Student: The target is a muconolactone isomerase domain-containing protein from Avibacterium: MSYFKLTRRLPIFSDVSLVIIDRIAKSEAQAKAYQQTRWRKAGEILTVAPMPERGFAVLIRGELGGFGKTWLYAVTQTEREAQKIAHHTAKAFPFLGVEIMPLNDMRLNSYFLTNETEGDK

The starting nanobody, numbered sequentially, is: EVQLVESGGGLVQAGGSLRLSCAASGSTSSIIAMRWYRQAPGKQRELVASINNFGFTAYVDSVKGRFTISRDNAENTLYLQMNSLKPEDTAVYYCWDFRSFSTDEDYWGQGTQVTVSS

Here is the predicted structure of the unmutated complex.
Amino acid sequence: MSYFKLTRRLPIFSDVSLVIIDRIAKSEAQAKAYQQTRWRKAGEILTVAPMPERGFAVLIRGELGGFGKTWLYAVTQTEREAQKIAHHTAKAFPFLGVEIMPLNDMRLNSYFLTNETEGDK
Amino acid sequence: EVQLVESGGGLVQAGGSLRLSCAASGSTSSIIAMRWYRQAPGKQRELVASINNFGFTAYVDSVKGRFTISRDNAENTLYLQMNSLKPEDTAVYYCWDFRSFSTDEDYWGQGTQVTVSS
């Protein structure tokens, strides 16, 4: 059984972008419904792919347009995998902070689609 | 309360050097990025240098090779070594950090003036 990530392109600098996880869905049907809603309402292109239900999240923190923001970058099965991604990301983008936390950390709850918030923008 | 306190600014002749310091207080183990910004009169604040929690650094092109950002792991102090100073480097320099708390907070210092005379 897997969760599903909805990813999108995030411009970091004028000619540099990253693929980030916009939301996590607990079913493929939920992910595809959200994907269609975002395209229909805002023309936003999201990609749906499976992801682990347990593991570690890699977050990036930066400033975009004068706005400090945190983005979910990756989810891995092991902490060692997350550490490799975090190290490479921090090296490639020294202006960004990078943090790892367990996927079940409460600070990640806002990334999960729920019946109450899915389809709302 | 979290505070960032800059020091080390002053008046220096072109070609000279200064070392800025920023002392961080509070729970500093959660700091994931630190930066120096500067703002000249009548201009927008600009990023000068950044160091992340993995120790990787980056600089705006105009200061590369002249400025070095570093962080003291024991004293929770951010430094900016500024060499080969130019009149164009004249600005108020601000320390900034970002901390991974439940609220994802960033903090600013009050600034320190650097004036480079020709």
């Amino acid at each position: 059984m897997s969760y599903f990530k909805l990813t999108r392109r995030l411009p970091i600098f004028s000619d540099v972008s990253l693929v980030i996880i916009d939301r996590i869905a607990k079913s493929e049907a939920q992910a595809k419904a959200y994907q269609q809603t975002r395209w229909r309402k805002a023309g936003e292109i999201l990609t749906v792919a499976p992801m682990p239900e347990r593991g570690f999240a890699v977050l990036i923190r930066g400033e975009l347009g004068g706005f400090g923001k945190t983005w979910l970058y990756a989810v891995t099965q092991t902490e060692r995998e997350a550490q490799k991604i975090a190290h490479h990301t921090a090296k490639a983008f020294p202006f960004l902070g990078v943090e790892i936390m367990p996927l079940n950390d409460m600070r990640l709850n806002s990334y999960f689609l729920t019946n109450e918030t899915e389809g709302d923008k | 309360e979290v505070q960032l306190v800059e020091s080390g600014g002053g008046l220096v002749q072109a070609g000279g050097s200064l070392r800025l310091s920023c002392a961080a207080s509070g729970s500093t183990s959660s700091i994931i990025a630190m930066r120096w910004y500067r703002q000249a009169p009548g201009k927008q604040r600009e990023l000068v240098a950044s160091i992340n929690n993995f120790g990787f650094t980056a600089y705006v092109d105009s200061v590369k090779g002249r400025f070095t950002i570093s962080r003291d792991n024991a004293e929770n102090t951010l430094y900016l070594q500024m060499n080969s100073l130019k009149p164009e480097d004249t600005a108020v320099y601000y320390c900034w950090d970002f901390r991974s708390f439940s609220t994802d907070e960033d903090y600013w210092g009050q600034g320190t003036q650097v004036t480079v005379s020709s």

All structures and binding outcomes here are computed, and none has been measured.

The first design carries D104Y in CDR3, where D104 has no reliable contacts. Which way does predicted binding move?

Tutor: Hardly at all. Neither version docks convincingly, and the starting sequence remains the template.

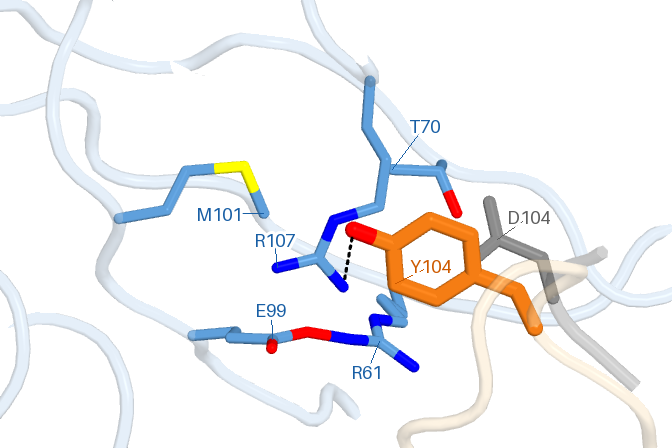
D104Y near target R61, T70 and E99, with the old side chain gray, the new one orange and target residues blue. Dashes in these pictures mark polar contacts in a single prediction; the text follows the consensus of the predictions, so the two can differ.

Student: N53D/F54M/D104E adds two CDR2 sites, also without known contacts. Does predicted affinity rise?

Tutor: No, it falls. The pose remains uncertain, so contacts cannot explain why.

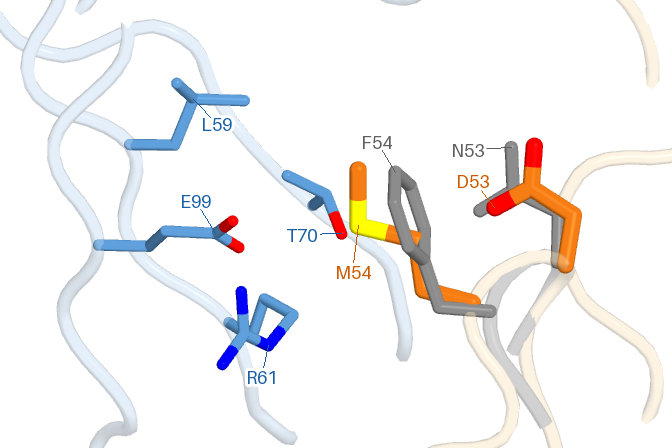
N53D/F54M near target L59, R61 and E99, with the old binder laid onto the new pose.

Student: What net effect is predicted for Y59F, which removes a hydroxyl with no established partner?

Tutor: Essentially none. Docking is still unresolved, and the template stands.

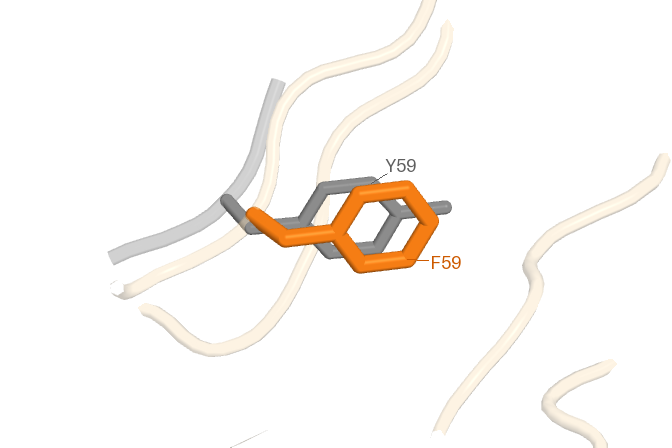
Y59F, with no target residue close enough to draw.

Student: N52L/F56S changes two CDR2 residues whose partners are unknown. Where does modelled binding go?

Tutor: Downward. An amide and a ring are gone, but without a dependable pose neither can be blamed.

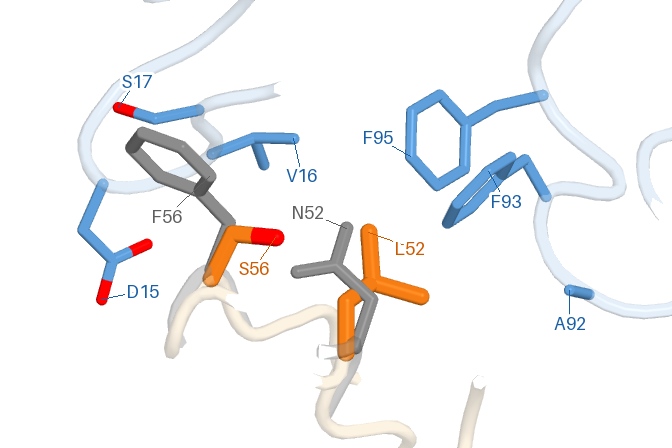
N52L/F56S near target F93 and F95, with the old binder laid onto the new pose.

Student: Is F54I/F56W, at two rings with no settled contacts, a predicted affinity gain?

Tutor: No, a loss. Both sites stay hydrophobic, but the complex is too uncertain to interpret.

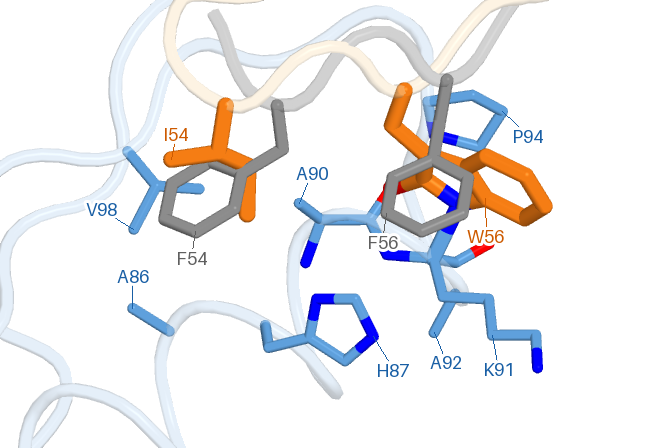
F54I/F56W near target H87, A90 and P94.

Student: And the expected net effect of F98I in CDR3, where F98 has no defined partner?

Tutor: A net gain, making this the template. A credible pose emerges, with I98 against target R61. The smaller, branched side chain may fit better along that arginine.

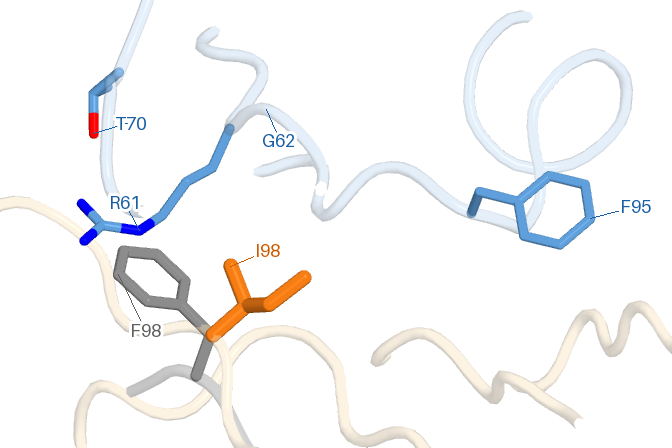
F98I near target R61, G62 and F95.

Student: Binder S50 grazes target P94 and F95, T57 grazes P94, and S102 grazes R61. How does predicted binding shift with S50I/T57Y/S102D?

Tutor: Sharply downward, and the pose becomes unreliable. Added bulk near target P94 may be the trouble, though the substitutions cannot be separated.

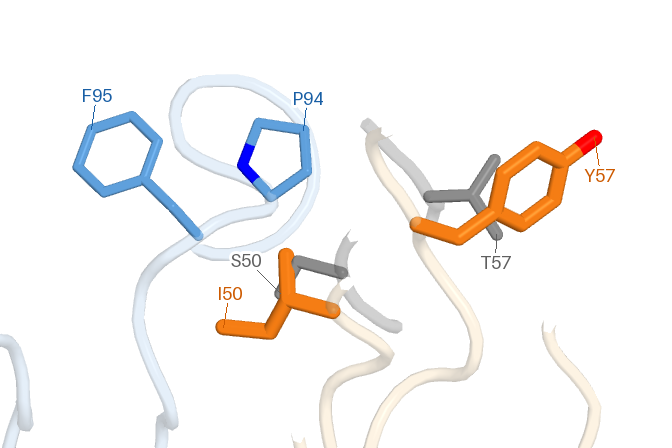
S50I/T57Y near target P94 and F95.

Student: Binder A33 skims target G97, F54 lies against A86, H87, A90 and V98, and F56 against H87, A90, K91 and P94. Does A33V/F54Y/F56Y raise modelled affinity?

Tutor: Yes, greatly, and it becomes the template. V33 reaches target L96, both tyrosines keep the rings' contacts, and Y56 adds a hydrogen bond to H87. Closer packing and that bond probably outweigh binder F101 losing target T70 and M101, but the credit belongs to the trio.

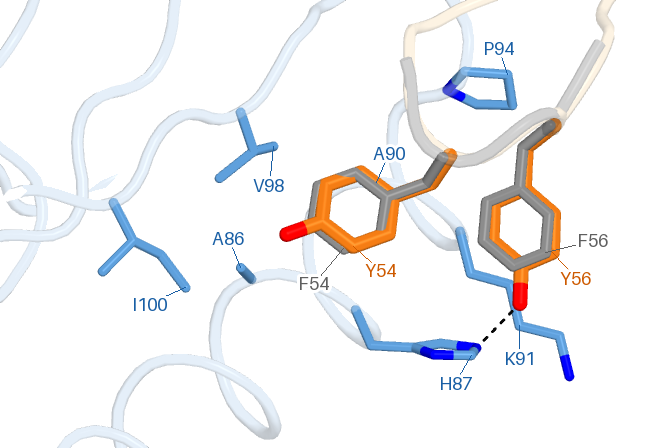
F54Y/F56Y near target A86, H87, A90 and P94.

Student: Binder N52 hydrogen-bonds to the target backbone at A90 and L96, Y54 rests on the helix around H87, and F101 meets R107. What net effect is computed for N52T/Y54W/F101Y?

Tutor: A large loss, leaving no trustworthy pose. Threonine may be too short for asparagine's bonds, or the larger rings may not fit.

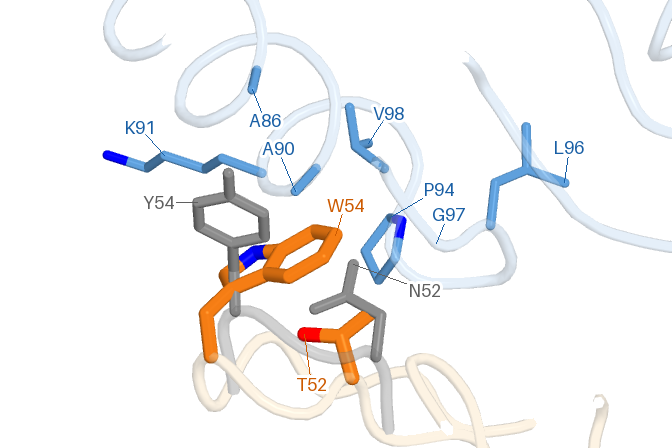
N52T/Y54W near target A90, L96 and V98, with the variant laid onto the template's pose.

Student: Binder S50 touches target F95, while D104 forms a salt bridge with R61, hydrogen-bonds to T70 and touches G68 and K69. Which direction is predicted for S50G/D104E?

Tutor: Upward, so this is the new template. G50 only brushes target P94 and F95, and E104 keeps just K69. However, binder V33 gains target G97, and binder R35 trades its salt bridge with E63 for the G62 backbone and F95. Glycine may let this face settle closer, though neither substitution is tested alone.

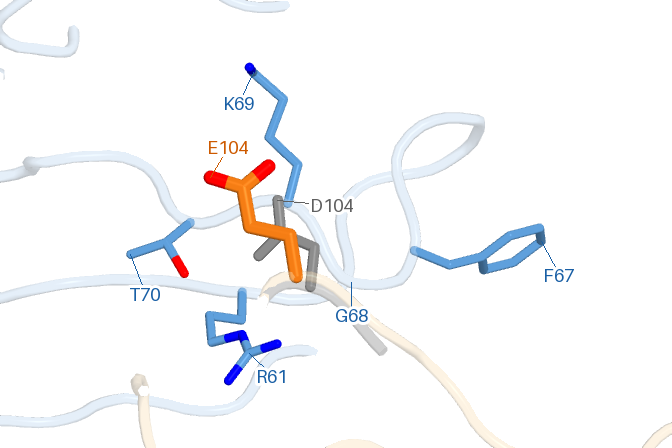
D104E near target R61, K69 and T70.

Student: Binder V33 contacts target L96 and G97, A58 contacts P94 and F95, and D106 contacts F67. Does V33K/A58F/D106Y improve predicted affinity?

Tutor: No, it drops steeply. Those contacts persist, and K33 even adds a salt bridge to target E63 and bonds to the R61 and F95 backbone. But binder R35 swaps G62 for E63, and both it and framework L47 lose packing against F95. The larger residues may disturb this hydrophobic patch.

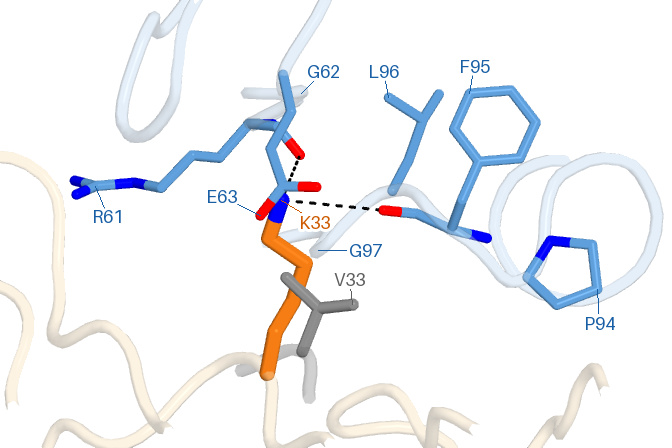
V33K near target R61, E63 and F95.

Student: I98 leans on target R61. What net effect is expected from I98D?

Tutor: A large loss, although D98 forms a salt bridge with R61. Binder R99 loses its backbone bond to that arginine, and R35 again shifts toward target E63, giving up its G62 bond and F95 packing. The ion pair probably cannot repay those losses and the cost of stripping water from aspartate.

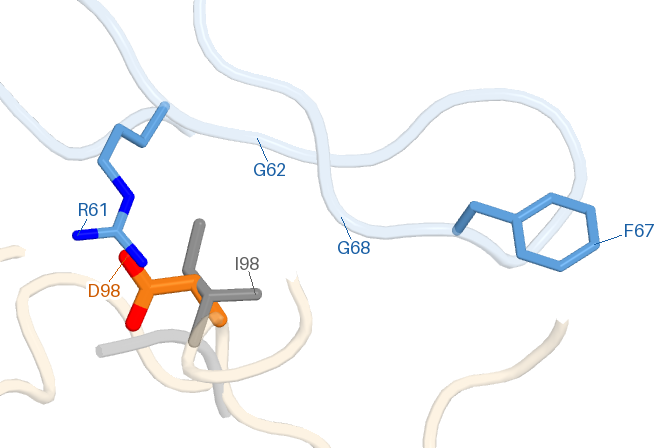
I98D near target R61, G62 and F67.

Student: Binder R35 lies against target G62 and F95, hydrogen-bonding to the backbone of both. Which way does R35S move modelled binding?

Tutor: Downward. S35 makes no lasting contact, presumably lacking arginine's reach. Binder W96 picks up target G62 and E63, and I98 picks up G68, apparently without compensating.

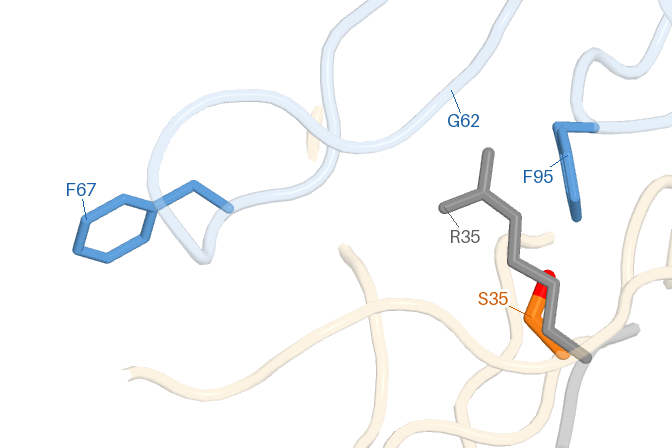
R35S near target G62, F67 and F95.

Student: Y54 and Y56 cover the target helix around H87 and A90, with Y56 bonded to H87. Is Y54D/Y56R a predicted affinity gain?

Tutor: No, a severe loss, and docking becomes uncertain. Charged side chains probably replace rings poorly on this largely nonpolar surface.

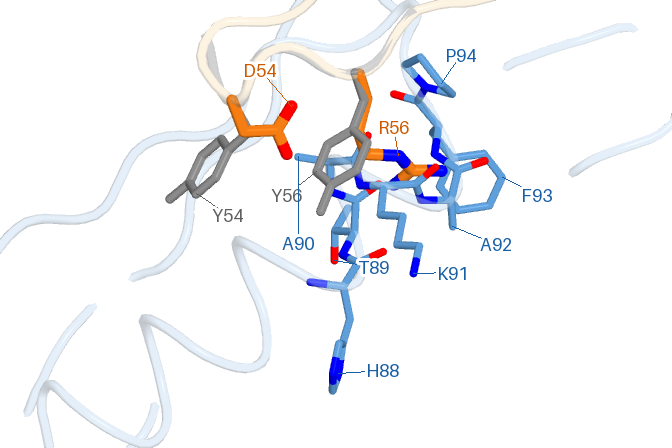
Y54D/Y56R near target A90, K91 and P94, with the variant laid onto the template's pose.

Student: Binder R35 holds target G62 and F95, and S102 grazes R61. In this template F101 contacts L59, T70, M101 and R107, with backbone bonds to E99 and R107. What is the computed net effect of R35D/F101V/S102T?

Tutor: A heavy loss. D35 scarcely reaches target F95, V101 retains only T70 and the E99 bond, and T102 meets R107. Shortening two well-connected side chains likely costs far more than that new contact returns.

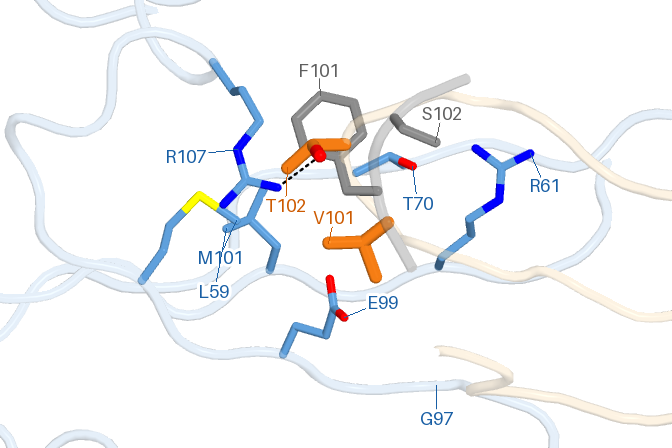
F101V/S102T near target L59, T70, M101 and R107.

Student: Binder I51 skims target P94, N52 bonds to the A90, P94 and L96 backbone, and Y54 sits on the helix. Where does predicted binding go with I51K/N52P/Y54W?

Tutor: Far down, with no convincing pose. Proline cannot donate asparagine's hydrogen bonds, which may contribute, but the other two substitutions could also matter.

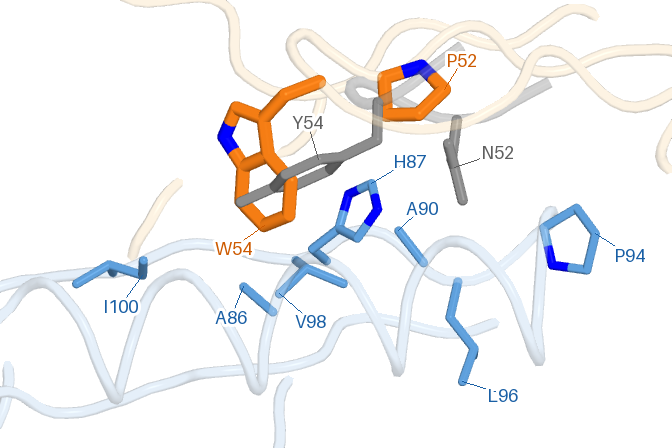
N52P/Y54W near target A90, P94 and L96.

Student: Which design comes out best overall?

Tutor: The one carrying A33V/S50G/F54Y/F56Y/F98I/D104E. It docks with confidence and is predicted to bind far better than the start: EVQLVESGGGLVQAGGSLRLSCAASGSTSSIIVMRWYRQAPGKQRELVAGINNYGYTAYVDSVKGRFTISRDNAENTLYLQMNSLKPEDTAVYYCWDIRSFSTEEDYWGQGTQVTVSS

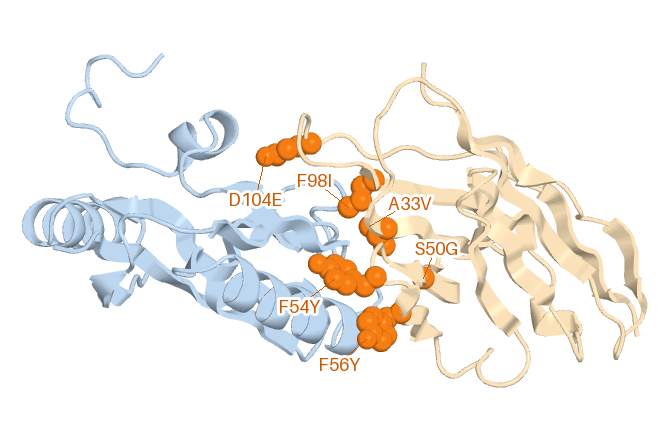
The final complex, with the target pale blue, the binder pale orange and side chains that differ from the start as orange spheres.

Student: What does this target want from a binder?

Tutor: The predictions favor tyrosines at binder 54 and 56 against the helix around target H87 and A90, with N52 bonding to the nearby backbone. Along target P94 to G97, they favor compact residues: V33, G50 and A58. Binder R35 supplies the reach to target G62 and F95. Nonpolar I98 suits target R61, which the CDR3 backbone hydrogen-bonds, and the F101 ring spans target L59, T70, M101 and R107. Only the preferences at 35 and 98 rest on single substitutions.

The predictions disfavor shortening 35 or 101, replacing N52, adding bulk near target P94 and F95, and putting tryptophan or charge at 54 or 56. They also warn against trading packing and backbone bonds for salt bridges: designs with new ion pairs from 33 or 98 are expected to bind much more weakly.